# Fitting an antibody to the helices and strands of YoeB

A leucine on one helix of the target, the bacterial endoribonuclease YoeB, lies where loops from both chains of the starting antibody Fv meet.

Target sequence: MPKKQKLKNLELSSTALKDLAYWQRTDPKKVERINALIEAILENPEVGIGKPERLKYNWEGLWSRRIDHTHRILYMVQGDTLFIAQMRFHY

Starting antibody: VH: EVQLVQSGAEVKKPGESLKISCKGSGYTFRNYFFAWVRQMPGKGLEWMGMIAPAIDETRYSPSFQGQVTISADKSITTAYLQWSSLKASDTAMYYCARETYNLNKPGLYWGQGTLVTVSS VL: DIVMTQTPLSSPVTLGQPASISCRSSQSVKSIFGFFYLSWLQQRPGQPPRLLIYKTSNRASGVPDRFSGSGAGTDFTLKISRVEAEDVGVYYCMQGEFLTLTFGGGTKVEIK

Predicted complex (target, then binder):
Amino acid sequence: MPKKQKLKNLELSSTALKDLAYWQRTDPKKVERINALIEAILENPEVGIGKPERLKYNWEGLWSRRIDHTHRILYMVQGDTLFIAQMRFHY
Amino acid sequence: EVQLVQSGAEVKKPGESLKISCKGSGYTFRNYFFAWVRQMPGKGLEWMGMIAPAIDETRYSPSFQGQVTISADKSITTAYLQWSSLKASDTAMYYCARETYNLNKPGLYWGQGTLVTVSS
Amino acid sequence: DIVMTQTPLSSPVTLGQPASISCRSSQSVKSIFGFFYLSWLQQRPGQPPRLLIYKTSNRASGVPDRFSGSGAGTDFTLKISRVEAEDVGVYYCMQGEFLTLTFGGGTKVEIK
Repeated sequence: MPKKQKLKNLELSSTALKDLAYWQRTDPKKVERINALIEAILENPEVGIGKPERLKYNWEGLWSRRIDHTHRILYMVQGDTLFIAQMRFHY
Repeated sequence: EVQLVQSGAEVKKPGESLKISCKGSGYTFRNYFFAWVRQMPGKGLEWMGMIAPAIDETRYSPSFQGQVTISADKSITTAYLQWSSLKASDTAMYYCARETYNLNKPGLYWGQGTLVTVSS
Repeated sequence: DIVMTQTPLSSPVTLGQPASISCRSSQSVKSIFGFFYLSWLQQRPGQPPRLLIYKTSNRASGVPDRFSGSGAGTDFTLKISRVEAEDVGVYYCMQGEFLTLTFGGGTKVEIK
């Protein structure tokens, strides 16, 4: 049985906040998708919807999940905190 | 400690312009929104709009879109609410509130209010 | 658009007795941001609003434990276990989304 992580905190970078404001303004369905992804990440950072992928090289420690064909949510876990780095474009 | 200090009470006539301010101090968080909230005499709270200066985003309630201007000056951590032409119906208490991006803690801080009176 | 409906409009309460305030949202609170910003405010006479409860059930700093919040979906409740004179005022539920706020109509609590 995989170990369930209980993430208690959520932080967004300035880039992530700007990206979320962009989606809220231009495509509310993307905001719904992003909410579902964040909820899934909070349940389990490594498994779930959006094809979770651990990033390498210059992005080591970060994960991605697919918002759609073009856009990714990039995130990392530090302790009990989920940090969202960005929610727009491909890394 | 986070504090919001609003500009003082205003007595104006219909047709005059007005710009009131809300200055934040005490840096606990990097990213925040300033919301403006109207309270007409004896009435409840009405959200007018919000500005996130750090990411250059402003949103208005549909009821207030085109009726007021919300702006900010990042260098002095101050948000503004502005009318180009006041009406008697603009008589109300105006609050600013600052939200934080820290979703694990309350970030809603309220200013003391600015009473605006518009009468002939 | 989300409408938040509070009941009762007025709650006259005998000192030391409980009060219960209901808030119903016209839409289920589905957004993670809506959940994080589901809050209760207190406005004492002549004062600005202050935060009492955030994230449905968490008391803000300095709020006495006689205040409790609960709820899910569309229905939320603020309870005061024993009303004190200092609790007189208007109570608002509030739902926040990113860059937006929605207030309930308010419930006046007063001592009879």

That leucine is Leu17. Antibody residues always carry VH (heavy chain) or VL (light chain), and unlabelled residues belong to YoeB. Numbering runs sequentially along each chain. All structures and binding outcomes here are computed, not measured.

## The strand and the neighbouring helices

Trial 1. What follows from changing VH alanine 54 to glutamate, VL serine 31 to glycine and VL glycine 34 to tyrosine? VL Ser31 grazes Asn35, and the others have no stable contact.

Prediction: The modelled interface improves, making this the running best. VH Glu54 hydrogen-bonds to Ser14 and meets Leu17, VL Tyr34 covers Leu10, Leu12 and Leu20, and VL Gly31 still grazes Asn35. The larger side chains probably fill unused space, though their contributions cannot be separated.

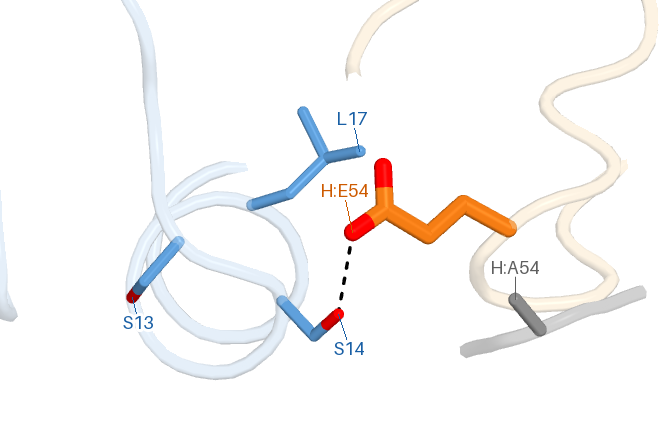
VH alanine 54 to glutamate near Ser14 and Leu17, with the old side chain gray, the new orange and target residues blue. Only one of the repeated predictions is pictured each time, with dashes for its possible hydrogen bonds; the text goes by what most predictions agree on, which may be fewer bonds.

Trial 2. What about VH tyrosine 101 to leucine with VH asparagine 104 to glycine? The tyrosine rests on Leu10 and Leu12, the asparagine on Lys8.

Prediction: Modelled binding is about the same, so the running best stays. Both replacements only brush the target, suggesting that the old contacts are dispensable.

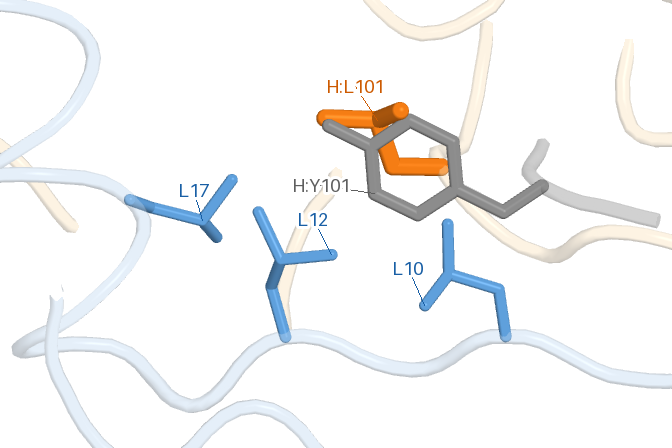
VH tyrosine 101 to leucine beside Leu10, Leu12 and Leu17.

Trial 3. How does VH glutamate 54 to aspartate fare with VH arginine 59 to serine? The glutamate hydrogen-bonds to Ser14, and the arginine to Gln24, close to the like-charged Arg25.

Prediction: The pair is predicted to impair binding and is dropped. Neither new residue keeps a stable contact, and the antibody shifts. Both may be too short to reach their partners.

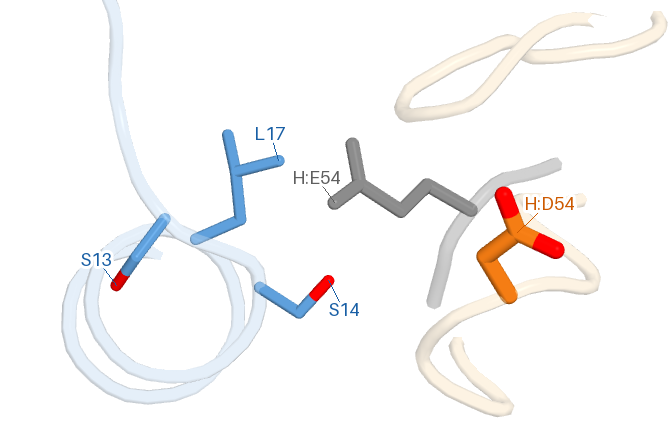
VH glutamate 54 to aspartate near Ser13, Ser14 and Leu17.

Trial 4. What if VH tyrosine 101 to leucine comes with VH asparagine 104 to arginine and VL isoleucine 32 to valine? The tyrosine touches Leu10 and Leu12, the asparagine touches Lys8, and the isoleucine's backbone bonds to Asn35.

Prediction: This design is more likely to bind, by the model, and becomes the running best. VH Leu101 touches Leu10, VH Arg104 lies against Lys8, and VL Val32 skims Asn35. These sparser contacts do not explain the gain.

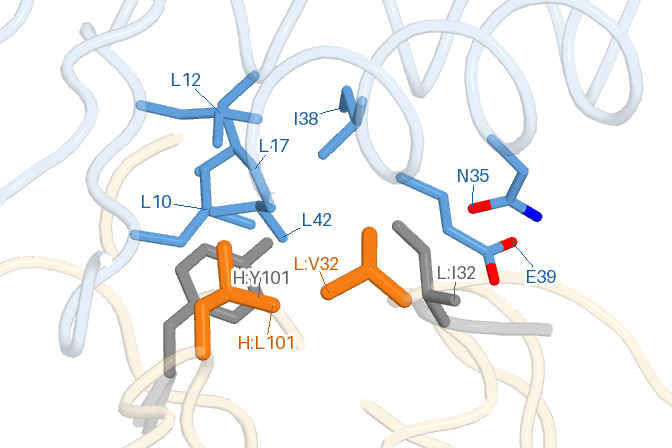
VL isoleucine 32 to valine and VH tyrosine 101 to leucine, with Leu10, Leu12, Asn35 and Ile38.

Trial 5. What comes of VH proline 106 to arginine and VL phenylalanine 33 to leucine? The proline has no lasting contact, while the phenylalanine leans on Leu20.

Prediction: Together they are predicted to improve binding, and both are kept. VL Leu33 nestles among Leu20, Ile34, Asn35 and Ile38, its backbone bonding to Asn35. VH Arg106 finds no steady partner, but VH Arg104 gains a salt bridge to Asp80. A better hydrophobic fit, a reshaped VH loop or both could be responsible.

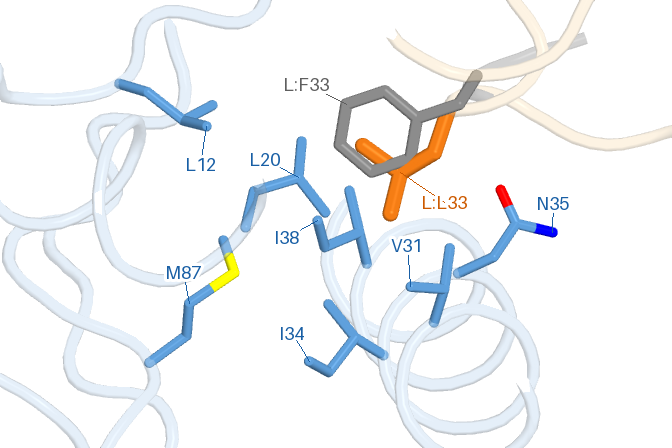
VL phenylalanine 33 to leucine among Leu20, Ile34, Asn35 and Ile38.

Trial 6. What does VH leucine 103 to tyrosine do alone? The leucine lies along Lys8, Asn9 and Leu10, with a backbone hydrogen bond to Asn9.

Prediction: The modelled interface deteriorates, so leucine stays. Tyrosine reaches Leu42 and the Leu7 backbone but gives up Leu10 and the Asn9 bond, and the Asp80 salt bridge disappears. The bulkier ring seems to displace the loop.

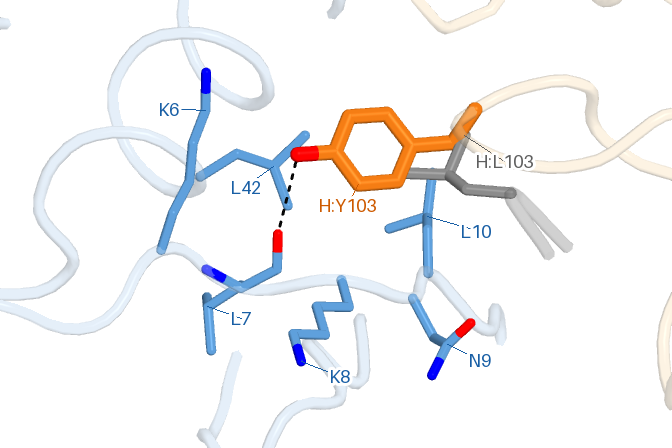
VH leucine 103 to tyrosine beside Leu7, Asn9, Leu10 and Leu42.

## The helical face under VL

Trial 7. How do VH asparagine 31 to serine, VL glycine 31 to histidine and VL leucine 33 to isoleucine combine? The asparagine bonds to the Leu12 backbone, the glycine grazes Asn35 and Glu39, and the leucine sits among Leu20, Ile34, Asn35 and Ile38.

Prediction: The variant is far less likely to bind, by the model, and is discarded. VH Ser31 keeps the bond and VL His31 the light contacts, but VL Ile33 leaves Leu20 and Ile34 for Glu39 and Leu42. Branching nearer the backbone may fit poorly, though that change is not isolated.

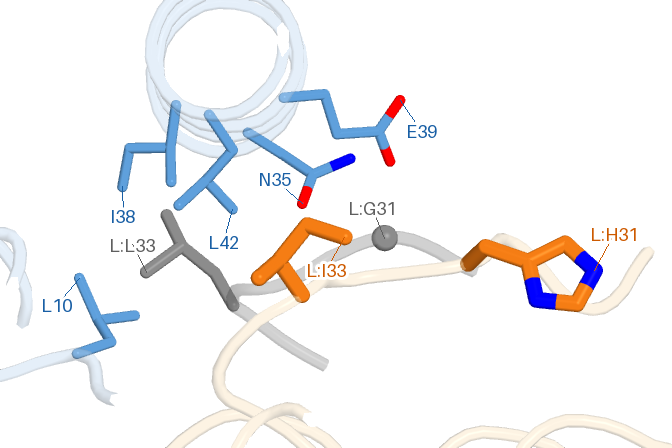
VL leucine 33 to isoleucine and VL glycine 31 to histidine near Asn35, Ile38 and Glu39, with the old binder overlaid on the new pose.

Trial 8. What happens on changing VL glutamate 97 to leucine? The glutamate makes only glancing contact with Gln24.

Prediction: The change is predicted to improve binding and joins the running best. Leucine presses against Val31, and its backbone bonds to Gln24, while VL Tyr34 gains a hydrogen bond to Glu32. A nonpolar side chain plausibly suits Val31 and avoids placing a negative charge near Glu32.

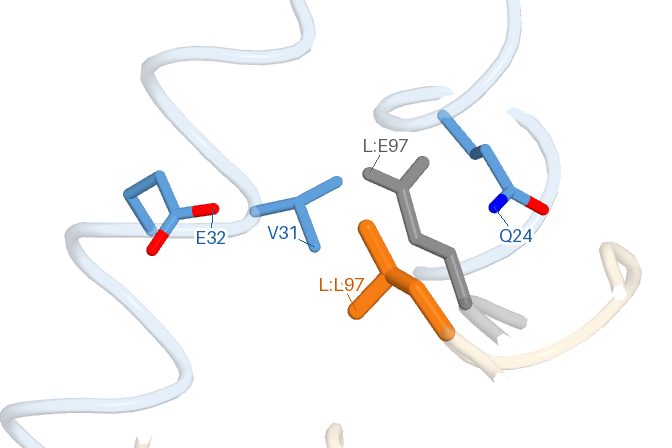
VL glutamate 97 to leucine with Gln24, Val31 and Glu32.

Trial 9. What is the effect of VL lysine 30 to glycine? The lysine bonds to Asn35 through its backbone.

Prediction: Binding becomes less likely, by the model, and lysine is retained. Glycine preserves that bond, yet VH hydrogen bonds to Asn9 and Leu12 vanish. Added loop flexibility may alter how the whole antibody sits.

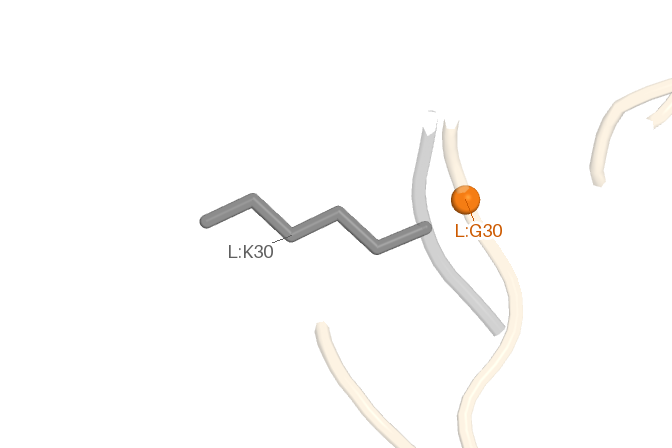
VL lysine 30 to glycine, with no target residue near enough to draw.

Trial 10. How does VL leucine 97 to histidine compare? The leucine holds Val31 with its side chain and Gln24 with its backbone.

Prediction: Histidine is predicted to impair binding and is not adopted. It touches Val31 and hydrogen-bonds to Glu32, but the backbones at VL positions 97 and 99 both release Gln24. The new polar contact apparently cannot repay that loss.

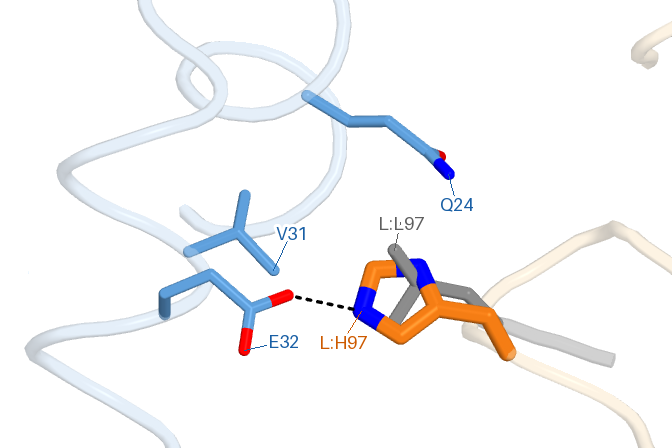
VL leucine 97 to histidine with Gln24, Val31 and Glu32.

Trial 11. What if VL valine 29 to isoleucine accompanies VL lysine 30 to glycine? The valine has no stable target contact, and the lysine's backbone bonds to Asn35.

Prediction: The modelled interface deteriorates, and neither change is kept. Contacts at both positions are unchanged, but VH Leu103 again loses its Asn9 bond. Isoleucine does not appear to compensate for the glycine.

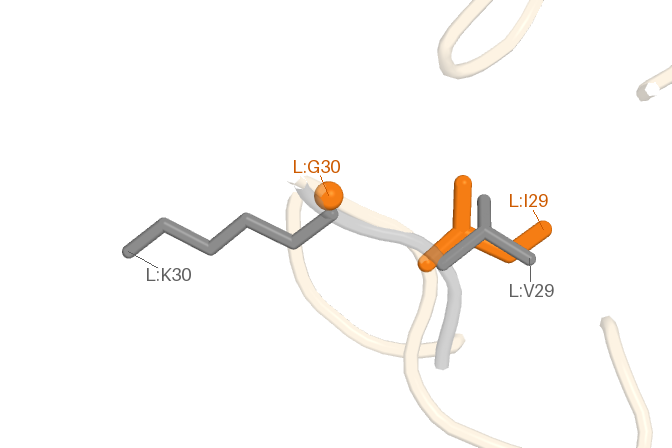
VL lysine 30 to glycine and VL valine 29 to isoleucine, with no target residue within drawing range.

Trial 12. What results from VL glycine 31 to tyrosine plus VL leucine 97 to valine? The glycine skims Asn35 and Glu39, while the leucine engages Gln24 and Val31.

Prediction: By the model, this design is less likely to bind, so the running best stands. VL Tyr31 meets Glu39 and takes over the backbone bond to Asn35 from VL Lys30. VL Val97 loses Val31 and hardly reaches Gln24. Valine may be too short, although either change could contribute.

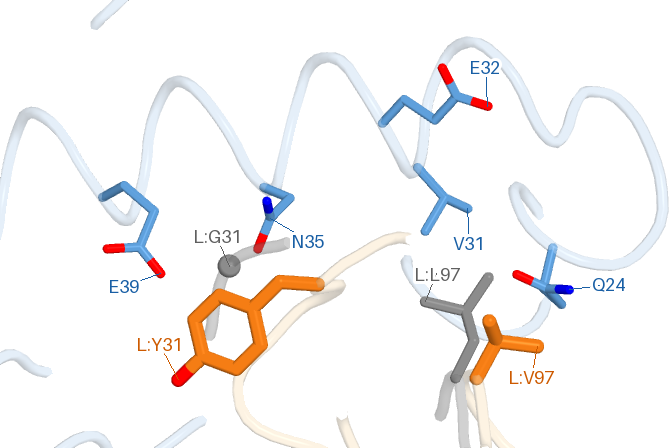
VL leucine 97 to valine and VL glycine 31 to tyrosine near Gln24, Val31, Asn35 and Glu39.

## The Leu17 patch and its surroundings

Trial 13. What about VH glutamate 54 to phenylalanine, VH leucine 103 to lysine and VL phenylalanine 98 to valine? The glutamate contacts Ser14 and Leu17, the leucine Asn9 and Leu10, and VL Phe98 spans Leu17, Leu20, Ala21 and Gln24.

Prediction: The set is predicted to impair binding greatly and is dropped. VH Phe54 keeps Leu17 but loses the Ser14 bond. VH Lys103 forms a salt bridge with Glu11 as VH Arg30 loses its own, and VL Val98 has only Leu20 and a backbone bond to Gln24. Lost packing and hydrogen bonds probably add up.

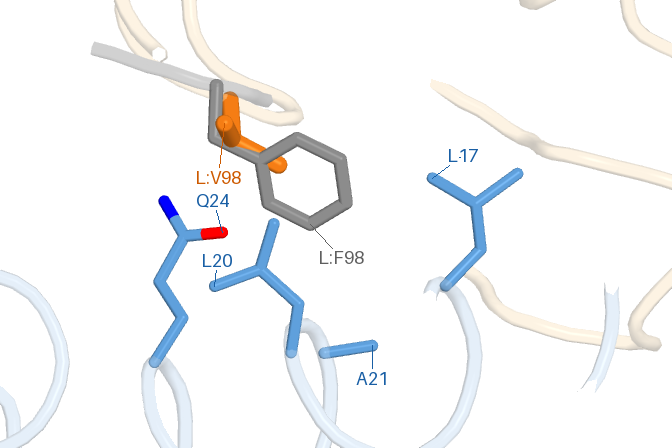
VL phenylalanine 98 to valine against Leu17, Leu20, Ala21 and Gln24.

Trial 14. How do VH phenylalanine 29 to leucine and VL alanine 60 to phenylalanine fare? Neither original residue touches YoeB consistently.

Prediction: The modelled interface deteriorates sharply, and both changes are discarded. The replacements also lack stable contacts, but VH Arg30 loses contacts with Glu11, Leu12 and Ser13. VH Phe29 may brace that loop from within, though an effect of the VL change cannot be excluded.

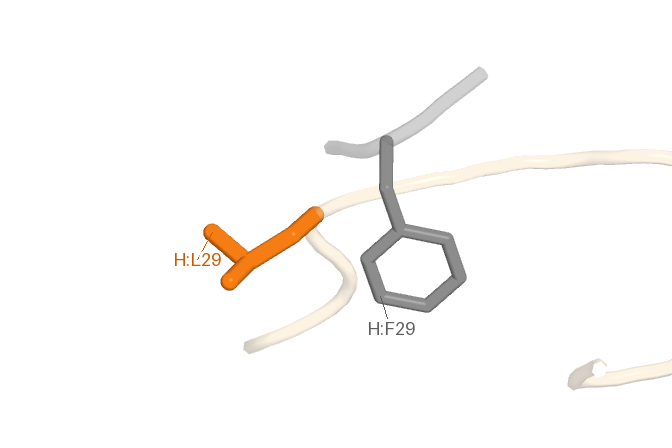
VH phenylalanine 29 to leucine, with the old binder overlaid on the new pose and no target residue close enough to show.

Trial 15. What does VH alanine 52 to valine do? The alanine has no regular partner on the target.

Prediction: Valine makes binding less likely, by the model, so alanine remains. It just brushes Leu17, while VH Arg30 loses Ser13. The extra bulk may crowd neighbouring loops.

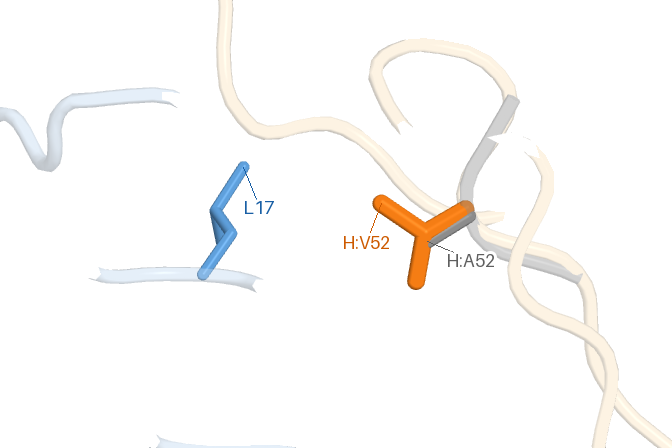
VH alanine 52 to valine near Leu17.

## The whole interface

The overall best design comes from trial 8 and carries the changes of trials 1, 4, 5 and 8. Its interface is confidently predicted, and by the model it is far more likely to bind than the starting antibody.

Final antibody: VH: EVQLVQSGAEVKKPGESLKISCKGSGYTFRNYFFAWVRQMPGKGLEWMGMIAPEIDETRYSPSFQGQVTISADKSITTAYLQWSSLKASDTAMYYCARETLNLRKRGLYWGQGTLVTVSS VL: DIVMTQTPLSSPVTLGQPASISCRSSQSVKGVLYFFYLSWLQQRPGQPPRLLIYKTSNRASGVPDRFSGSGAGTDFTLKISRVEAEDVGVYYCMQGLFLTLTFGGGTKVEIK

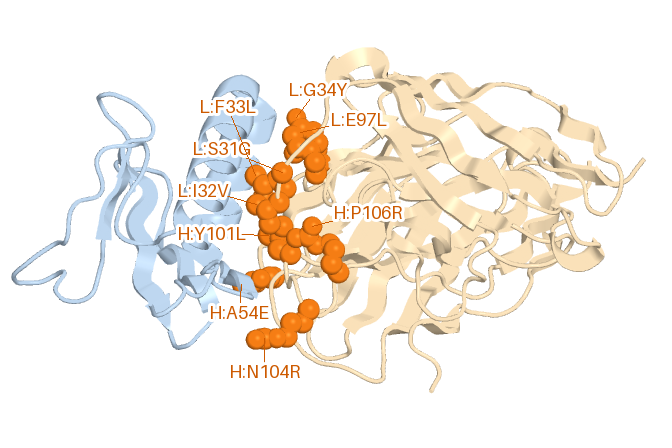
The final complex, with YoeB pale blue, the antibody pale orange and side chains that differ from the start as orange spheres.

The predictions favor hydrophobic side chains of particular shapes. Single changes support leucine at VL 97, against Val31, and at VH 103, along Asn9 and Leu10. Combined changes point, less certainly, to leucine at VL 33 beside Leu20 and an aromatic ring at VL 98 over Leu17 and Ala21.

Around these, the favored design places long polar side chains: VH Glu54 reaches Ser14, while VH Arg30, VH Glu57 and VH Arg104 pair with Glu11, Arg25 and Asp80, respectively. Antibody backbone groups hydrogen-bond to Asn9, Gln24 and Asn35.

The predictions disfavor tyrosine at VH 103, glutamate or histidine at VL 97, glycine at VL 30, valine at VH 52, and shortening VH 54 and VH 59 together. They also suggest caution with residues that do not touch YoeB, since these may position the ones that do.